# Substitutions in a minibinder against SdhE

The target was the FAD assembly factor SdhE from Betaproteobacteria.

Target sequence: MRWSGVPSERTDDQGRQQQRLRWHCRRALLELDLVFQRFWLKAGDGLGDEDAAALERLLEMEDHDLWELVSGRRETDDPRLKGIVAQLRQA

Starting binder: MSEEEEEIRRALFRKALKLLVRAIRRVRRGGGSGSYVRSLISKFRSVLSSPDSIASAESMIRFYESLLS

Backbone model:
């Protein structure tokens, strides 16, 4: 039974599955932020112009798509992005 | 800190990161020195090495937005 304003608890399978999806999305975003934190602690002023431009493109992506690239679940076919993606994966 | 506050802080952190990268590129395209680029990165790092807060992230965002305007 789905929560619909009736005075019963929300316990249906759709609600549980959506909550698990939110947990996975939130955990993935936490991991992505930690990757960027580690990357910037190492980079100092060593980020070259090509890498900075590539990073700007990556950061305009939707966060889910960005995590799939950084986690290795998906590959980019844009050669300009391959280098910075490799650095983020190693961070 | 609540889960809602943590989500807000993380969104602000990501926004600050996007602005930092744009600021670095703007400064380099304008002929800016490497020492000034280092100062932009150092400002971002100071938020990373102190207790994270919404106020700190907001201040950093305003700083970078001012540079880019």
């Amino acid at each position: 039974m789905r929560w619909s304003g009736v005075p019963s608890e929300r316990t249906d399978d759709q609600g549980r599955q959506q909550q698990r999806l939110r947990w996975h999305c939130r955990r993935a975003l936490l991991e992505l932020d930690l990757v960027f934190q580690r990357f910037w602690l190492k980079a100092g002023d060593g980020l070259g112009d090509e890498d900075a431009a590539a990073l700007e493109r990556l950061l305009e992506m939707e966060d889910h798509d960005l995590w799939e690239l950084v986690s290795g679940r998906r590959e980019t076919d844009d050669p300009r992005l391959k280098g910075i993606v490799a650095q983020l994966r190693q961070a | 800190m609540s889960e809602e506050e943590e989500e807000i802080r993380r969104a602000l952190f990501r926004k600050a990161l996007k602005l930092l990268v744009r600021a670095i590129r703007r400064v380099r395209r304008g002929g800016g020195s490497g020492s000034y680029v280092r100062s932009l990165i150092s400002k971002f790092r100071s938020v990373l090495s102190s207790p994270d807060s919404i106020a700190s992230a907001e201040s950093m965002i305003r700083f970078y937005e001012s540079l880019l305007s």

All structures and binding effects here were predicted by a model, not measured in experiments.

## Lys18Val/Arg25Tyr

This mutant was predicted to bind worse than the starting design. On the binder's first helix, Lys18 had hydrogen-bonded to the backbone of target Leu59, while Arg25 had formed a salt bridge with target Glu56. Neither valine nor tyrosine carries a positive charge, which may be why the model could not place the mutant reliably.

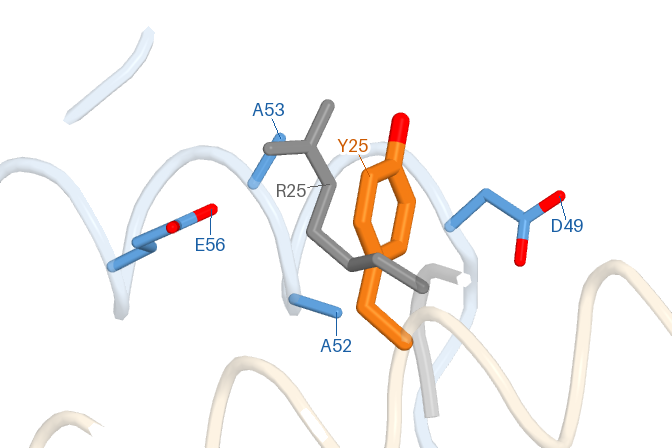
Arg25Tyr, with the old side chain in gray, the new one in orange, and target Asp49, Ala52, Ala53 and Glu56 in blue. Dashes in these pictures mark polar contacts in a single prediction; the text counts only contacts that most of the models share.

## Arg14Ala/Leu20Ile/Arg45Gly

By the model, this combination was less likely to bind than the start. Binder Arg14 had paired with target Asp63, Leu20 had rested against target Trp40, and Arg45, on the second helix, had hydrogen-bonded to the backbone of target Leu41. Alanine and glycine lack arginine's reach and charge, and no dependable binding arrangement emerged.

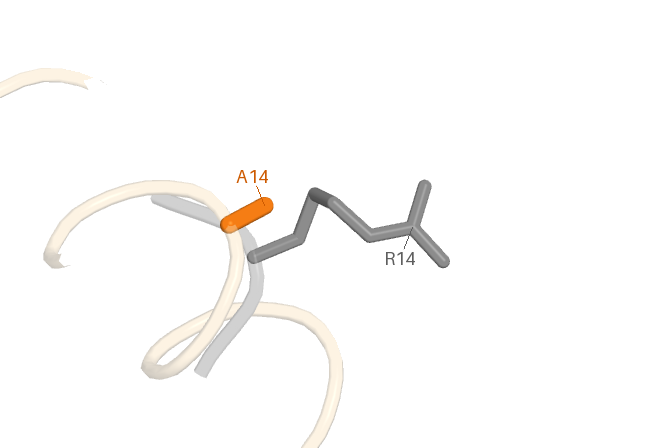
Arg14Ala, with the previous binder overlaid on the new pose.

## Arg14Gln/Arg28Met/Arg38Ser/Phe44Ala

Predicted binding was worse than for the starting design. Binder Arg14 and Arg38 had made salt bridges to target Asp63 and Asp45, Arg28 had bonded to the backbone of target Leu47, and Phe44 had leaned on target Trp40. The mutant's placement was uncertain, and either lost charge or lost aromatic packing could have been responsible.

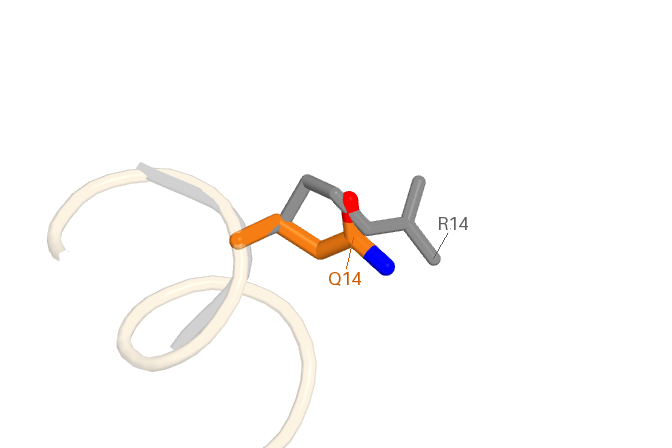
Arg14Gln, with the earlier binder superimposed on the new pose.

## Phe13Lys/Arg14Lys/Gly34Tyr/Arg45Pro

The model rated this mutant less likely to bind than the start. Binder Phe13 had touched target Asp33 and Gly34 had grazed target Asp45, while the arginines had engaged target Asp63 and Leu41. No clear complex formed in the model. Proline may have distorted the second helix, although its effect was not isolated.

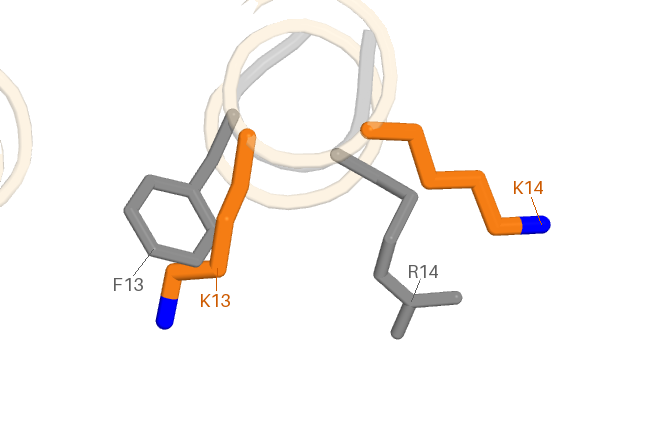
Arg14Lys and Phe13Lys, with the previous binder aligned to the new pose.

## Ile24Trp/Arg28Ile/Ile41Leu/Leu48Tyr

This set was predicted to bind worse, leaving the starting design as the current lead. Binder Ile24 and Ile41 had both nestled against target Trp40, Leu48 had met target Gln37, and Arg28 had reached the backbone of target Leu47. Large rings may have crowded the interface, and isoleucine cannot supply arginine's hydrogen bond, but the modelled complex was too uncertain to show either effect.

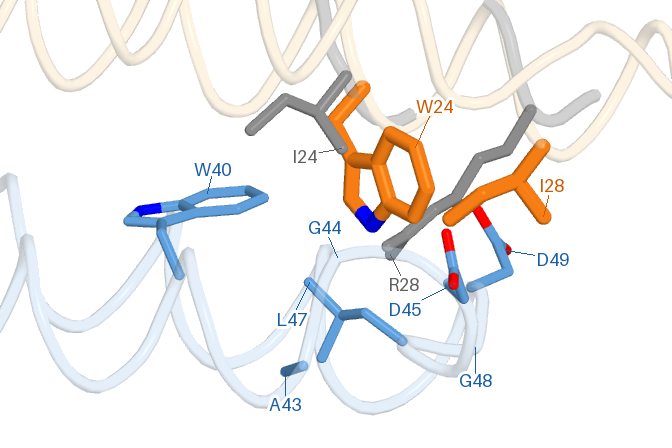
Arg28Ile and Ile24Trp in an overlay on the new pose, near target residues including Trp40, Leu47 and Asp49.

## Gly34Ser/Ser46Ala

This pair was predicted to bind better and became the current lead. On the binder's second helix, position 34 gave up its faint contact with target Asp45, and position 46 had no lasting contact before or after. Elsewhere, binder Glu6 began touching target Leu30. The contacts explained little, though both substitutions generally favor helix formation and might have steadied the fold.

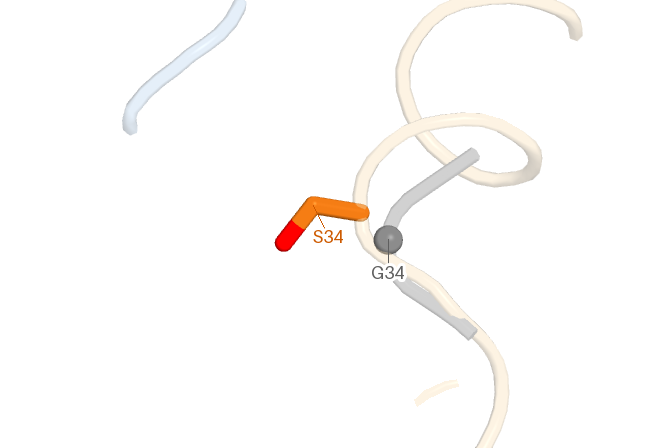
Gly34Ser, with no target residue near enough to draw.

## Val21Leu/Ile41Thr

Compared with the current lead, this mutant was far less likely to bind, by the model. Binder Val21 had sat among target Trp40, Ala52, Leu55, Glu56 and Leu59, and Ile41 had touched target Trp40 and Gly44. The model found no convincing fit. Leucine may have been too large for that snug site, or threonine too polar beside the tryptophan.

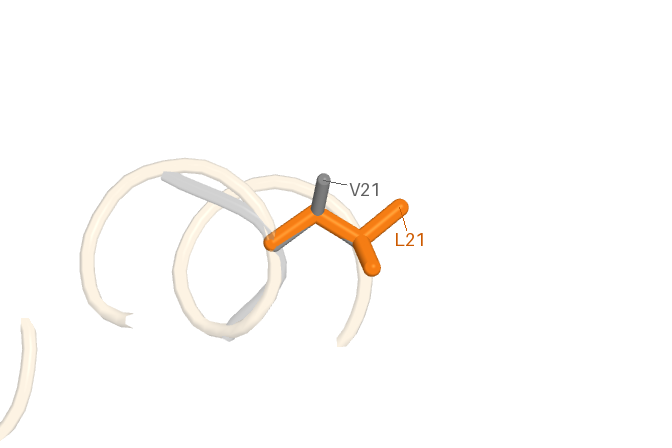
Val21Leu, with the previous binder overlaid on the new pose.

## Arg22Tyr/Arg29Tyr

These tyrosines made predicted binding far worse. On the binder's first helix, Arg22 had formed salt bridges with target Glu56 and Glu60, whereas Arg29 had no regular partner. Losing the charge at position 22 seemed the likelier cause, although the mutant could not be positioned with confidence.

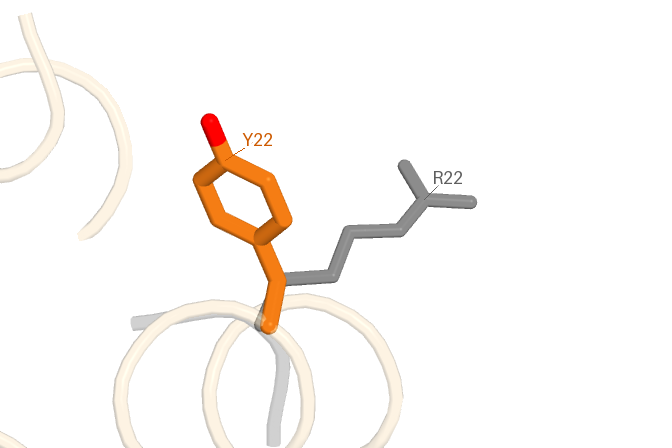
Arg22Tyr, with the earlier binder superimposed on the new pose.

## Arg25Leu/Ile41Val/Val47Ala

The model judged this trio much less likely to bind than the current lead. Binder Arg25 had lain across target Ala52 and Ala53 and paired with Glu56, while binder Ile41 had contacted target Trp40 and Gly44. Binder Val47 had made no consistent contact. The new arrangement was unresolved, but shortening side chains on the second helix may have loosened packing at the interface or within the binder.

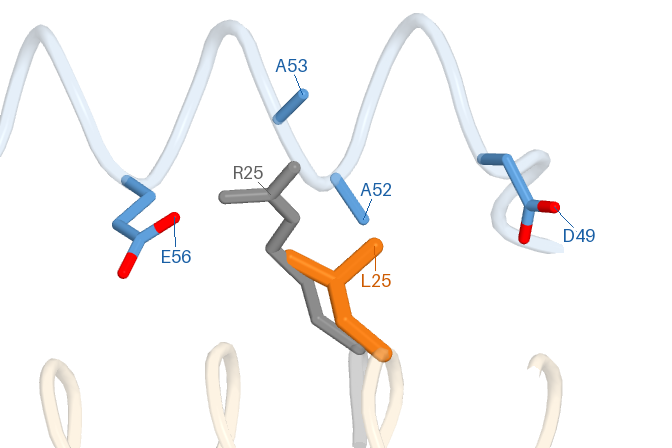
Arg25Leu beside target Asp49, Ala52, Ala53 and Glu56.

## Met1Gln/Leu17Met/Arg25Leu

This mutant was predicted to bind better and took over as the current lead. Binder Met17 kept leucine's contacts with target Phe36, Trp40 and Leu59, a hydrophobic patch that its flexible chain may have suited. Binder Leu25 still touched target Ala52, Ala53 and Glu56, without the salt bridge, and position 1 stayed out of the interface.

Elsewhere, binder Arg28 gained a salt bridge to target Asp49, and Val21 lost touch with target Leu59. Arg25Leu had now appeared in both a predicted loss and a predicted gain, so its companions evidently mattered.

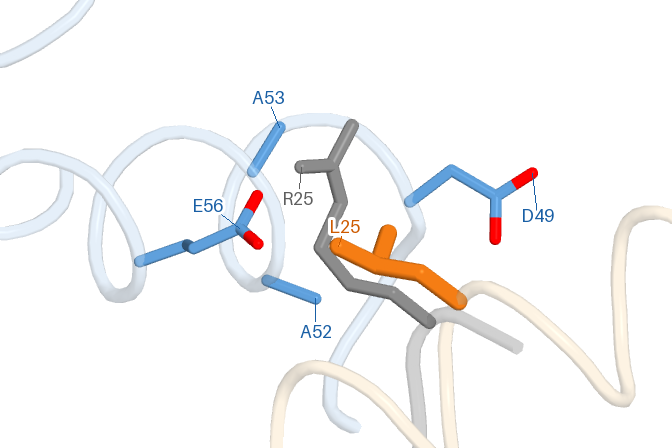
Arg25Leu with target Asp49, Ala52, Ala53 and Glu56.

## Phe13Tyr/Leu25His

Predicted binding fell far below that of the current lead. Binder Phe13 had by now settled against target Phe36, but Tyr13 only brushed target Gln37. Binder His25 lost leucine's contacts with target Ala52 and Ala53 and scarcely reached Glu56. The more polar side chains perhaps suited these nonpolar surfaces poorly. New links from binder Glu7 to target Arg26 and from binder Arg28 to target Gly48 did not compensate.

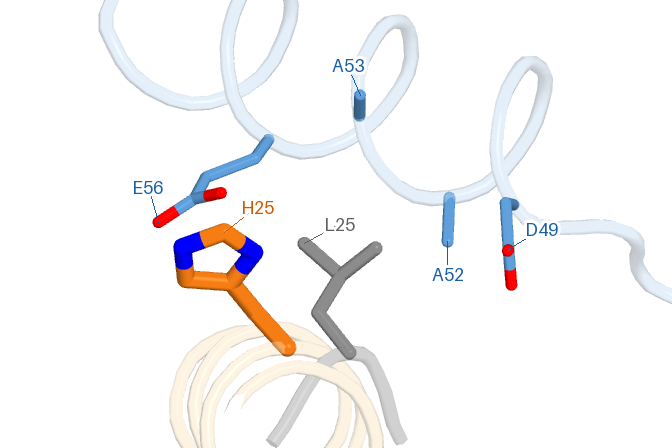
Leu25His near target Asp49, Ala52, Ala53 and Glu56.

## Met17Leu/Leu25Arg/Ser34Gly/Ser56Glu

By the model, this mutant was far less likely to bind. It reverted binder Met17, which had contacted target Phe36, Trp40 and Leu59, and binder Leu25, which had covered target Ala52, Ala53 and Glu56. Neither serine had held a target contact. No reliable complex emerged, consistent with undoing earlier gains, though the new glutamate on the binder's third helix may also have contributed.

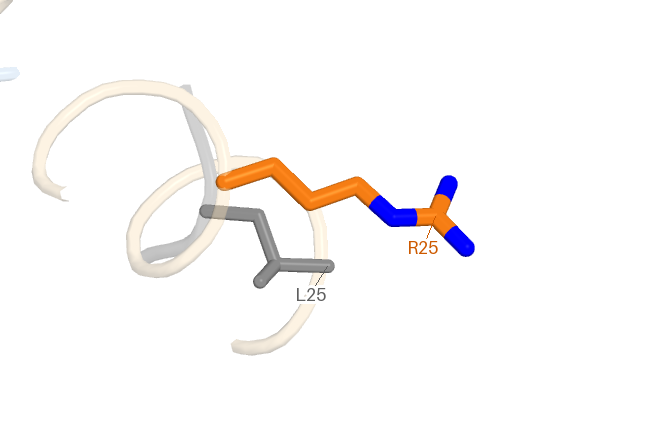
Leu25Arg, with the previous binder aligned to the new pose.

## Arg10Glu/Phe44Ile

This pair was predicted to bind much worse than the current lead. Binder Arg10 had lain against target Leu29 and Asp33, and Phe44 against target Trp40. Glutamate could have repelled the aspartate, while isoleucine offered the tryptophan no aromatic partner. With the mutant's position in doubt, both explanations remained open.

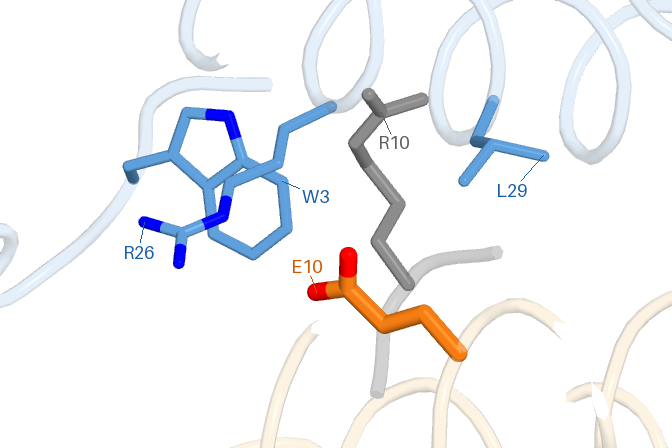
Arg10Glu in an overlay on the new pose, with target Trp3, Arg26 and Leu29.

## Gly30Leu/Lys43Ala/Arg45Gln

Predicted binding was about the same, so the current lead stayed. Binder Gln45 kept arginine's contact with target Leu41 and also touched target Trp40, hydrogen-bonding to its backbone. Binder positions 30 and 43 had no persistent contacts in either form. Binder Arg22 lost its salt bridge to target Glu60, possibly offsetting the new bond.

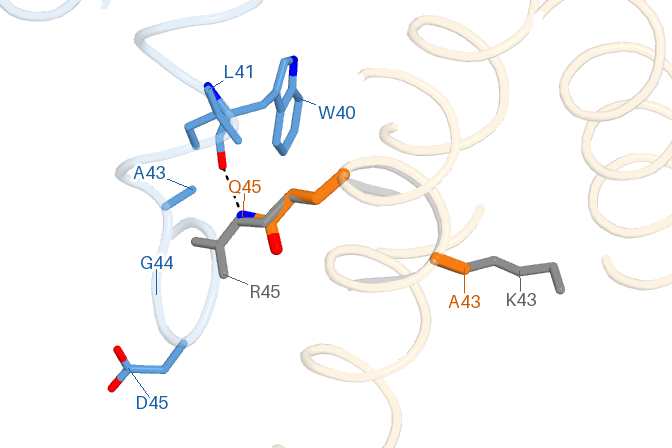
Arg45Gln and Lys43Ala with target Trp40, Leu41, Ala43, Gly44 and Asp45.

## Glu3Ile/Met17Val

The model found this mutant far less likely to bind. Isoleucine could not replace the salt bridge from binder Glu3 to target Arg26. Valine, shorter and less comfortable in a helix than methionine, may have underfilled the space beside target Phe36, Trp40 and Leu59. There was no trustworthy structure to distinguish these effects.

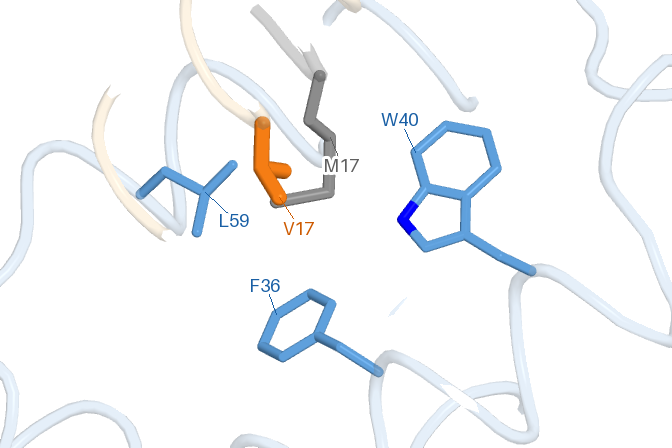
Met17Val with target Phe36, Trp40 and Leu59.

## Glu6Met/Leu25Val/Gly30Ser/Arg45Gln

This combination was more likely to bind, by the model, and became the current lead. Binder Val25 retained contact with target Ala52 and Glu56 but not Ala53, and binder Gln45 again bonded to the backbone of target Trp40. Binder position 6 let go of target Leu30, while position 30 remained uninvolved.

Binder Val21 traded target Ala52 for Leu59, and binder Leu48 picked up target Leu41. Since Arg45Gln had also appeared in a neutral mutant, its hydrogen bond could not be given sole credit.

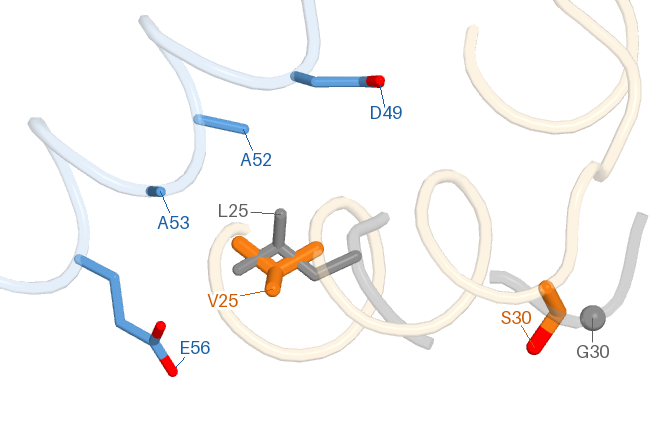
Leu25Val and Gly30Ser with target Asp49, Ala52, Ala53 and Glu56.

## Arg38Asn/Gln45Phe

This mutant was predicted to bind far worse. Binder Phe45 rested against target Gln37 and Leu41, but its ring could not make glutamine's hydrogen bond to target Trp40. Binder position 38 only skimmed the target in either form.

Binder Lys18 gained a salt bridge to target Glu60 and Ile41 a contact with target Gly44, but binder Arg10, Val25 and Arg28 lost packing against target Asp33, Glu56 and Asp49, respectively. The bulky ring may have shifted the whole interface.

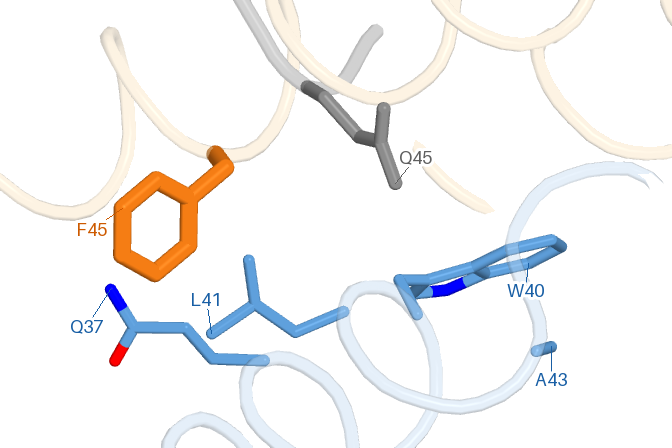
Gln45Phe beside target Gln37, Trp40, Leu41 and Ala43.

## Phe13Met/Ser35Ala

The model predicted better binding for this pair, and both substitutions were kept. Binder Phe13 had only grazed target Gln37, Met13 made no sustained contact, and position 35 had none before or after. Binder Arg22 lost its salt bridge to target Glu60. The contacts did not explain the gain, though methionine and alanine both suit helices well.

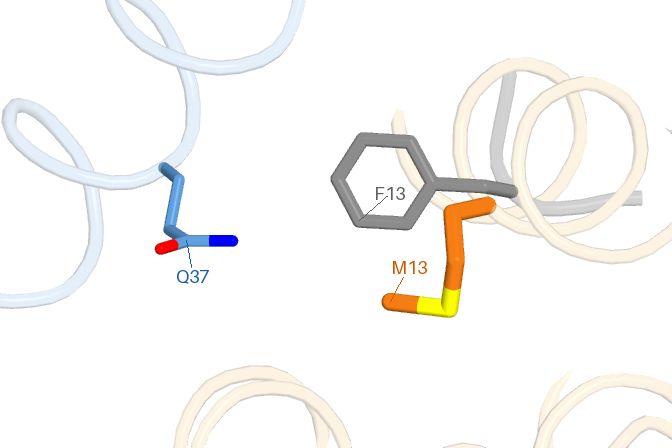
Phe13Met near target Gln37.

## The resulting design and what SdhE wants

The best design overall was predicted to bind far better than the start and had a confidently modelled interface. It carried Met1Gln/Glu6Met/Phe13Met/Leu17Met/Arg25Val/Gly30Ser/Gly34Ser/Ser35Ala/Arg45Gln/Ser46Ala.

Final binder: QSEEEMEIRRALMRKAMKLLVRAIVRVRRSGGSSAYVRSLISKFQAVLSSPDSIASAESMIRFYESLLS

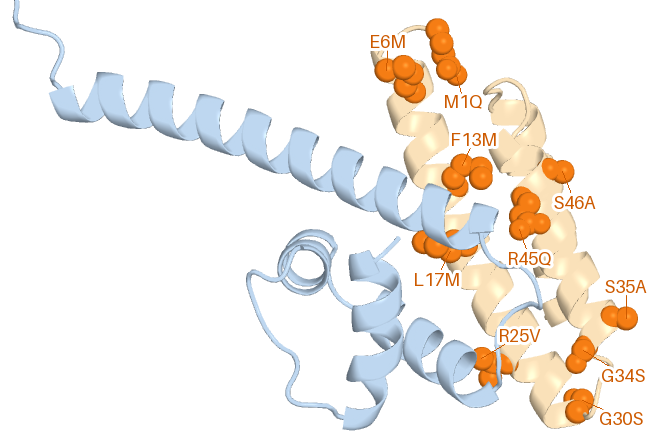
The final complex, with the target in pale blue, the binder in pale orange and the side chains that differ from the start as orange spheres.

The predictions favored a hydrophobic cradle around target Trp40, built from binder Met17, Leu20, Val21, Ile24, Ile41 and Phe44. Around it, they favored positive charges facing the target's acidic residues: binder Arg10 and Arg14 at target Asp33, Arg14 also at target Asp63, Arg22 beside target Glu56, and Arg28 at target Asp49. The preferred binder also had a compact nonpolar residue at position 25, a glutamine at 45 that could reach the target backbone, and several helix-friendly residues outside the interface.

Mutants that shrank or enlarged the cradle's side chains, reversed the charge at binder position 10, or put rings at 22, 25 or 45 were predicted to bind worse. Those looked like the changes to avoid, with the caution that each was only ever tested alongside other substitutions.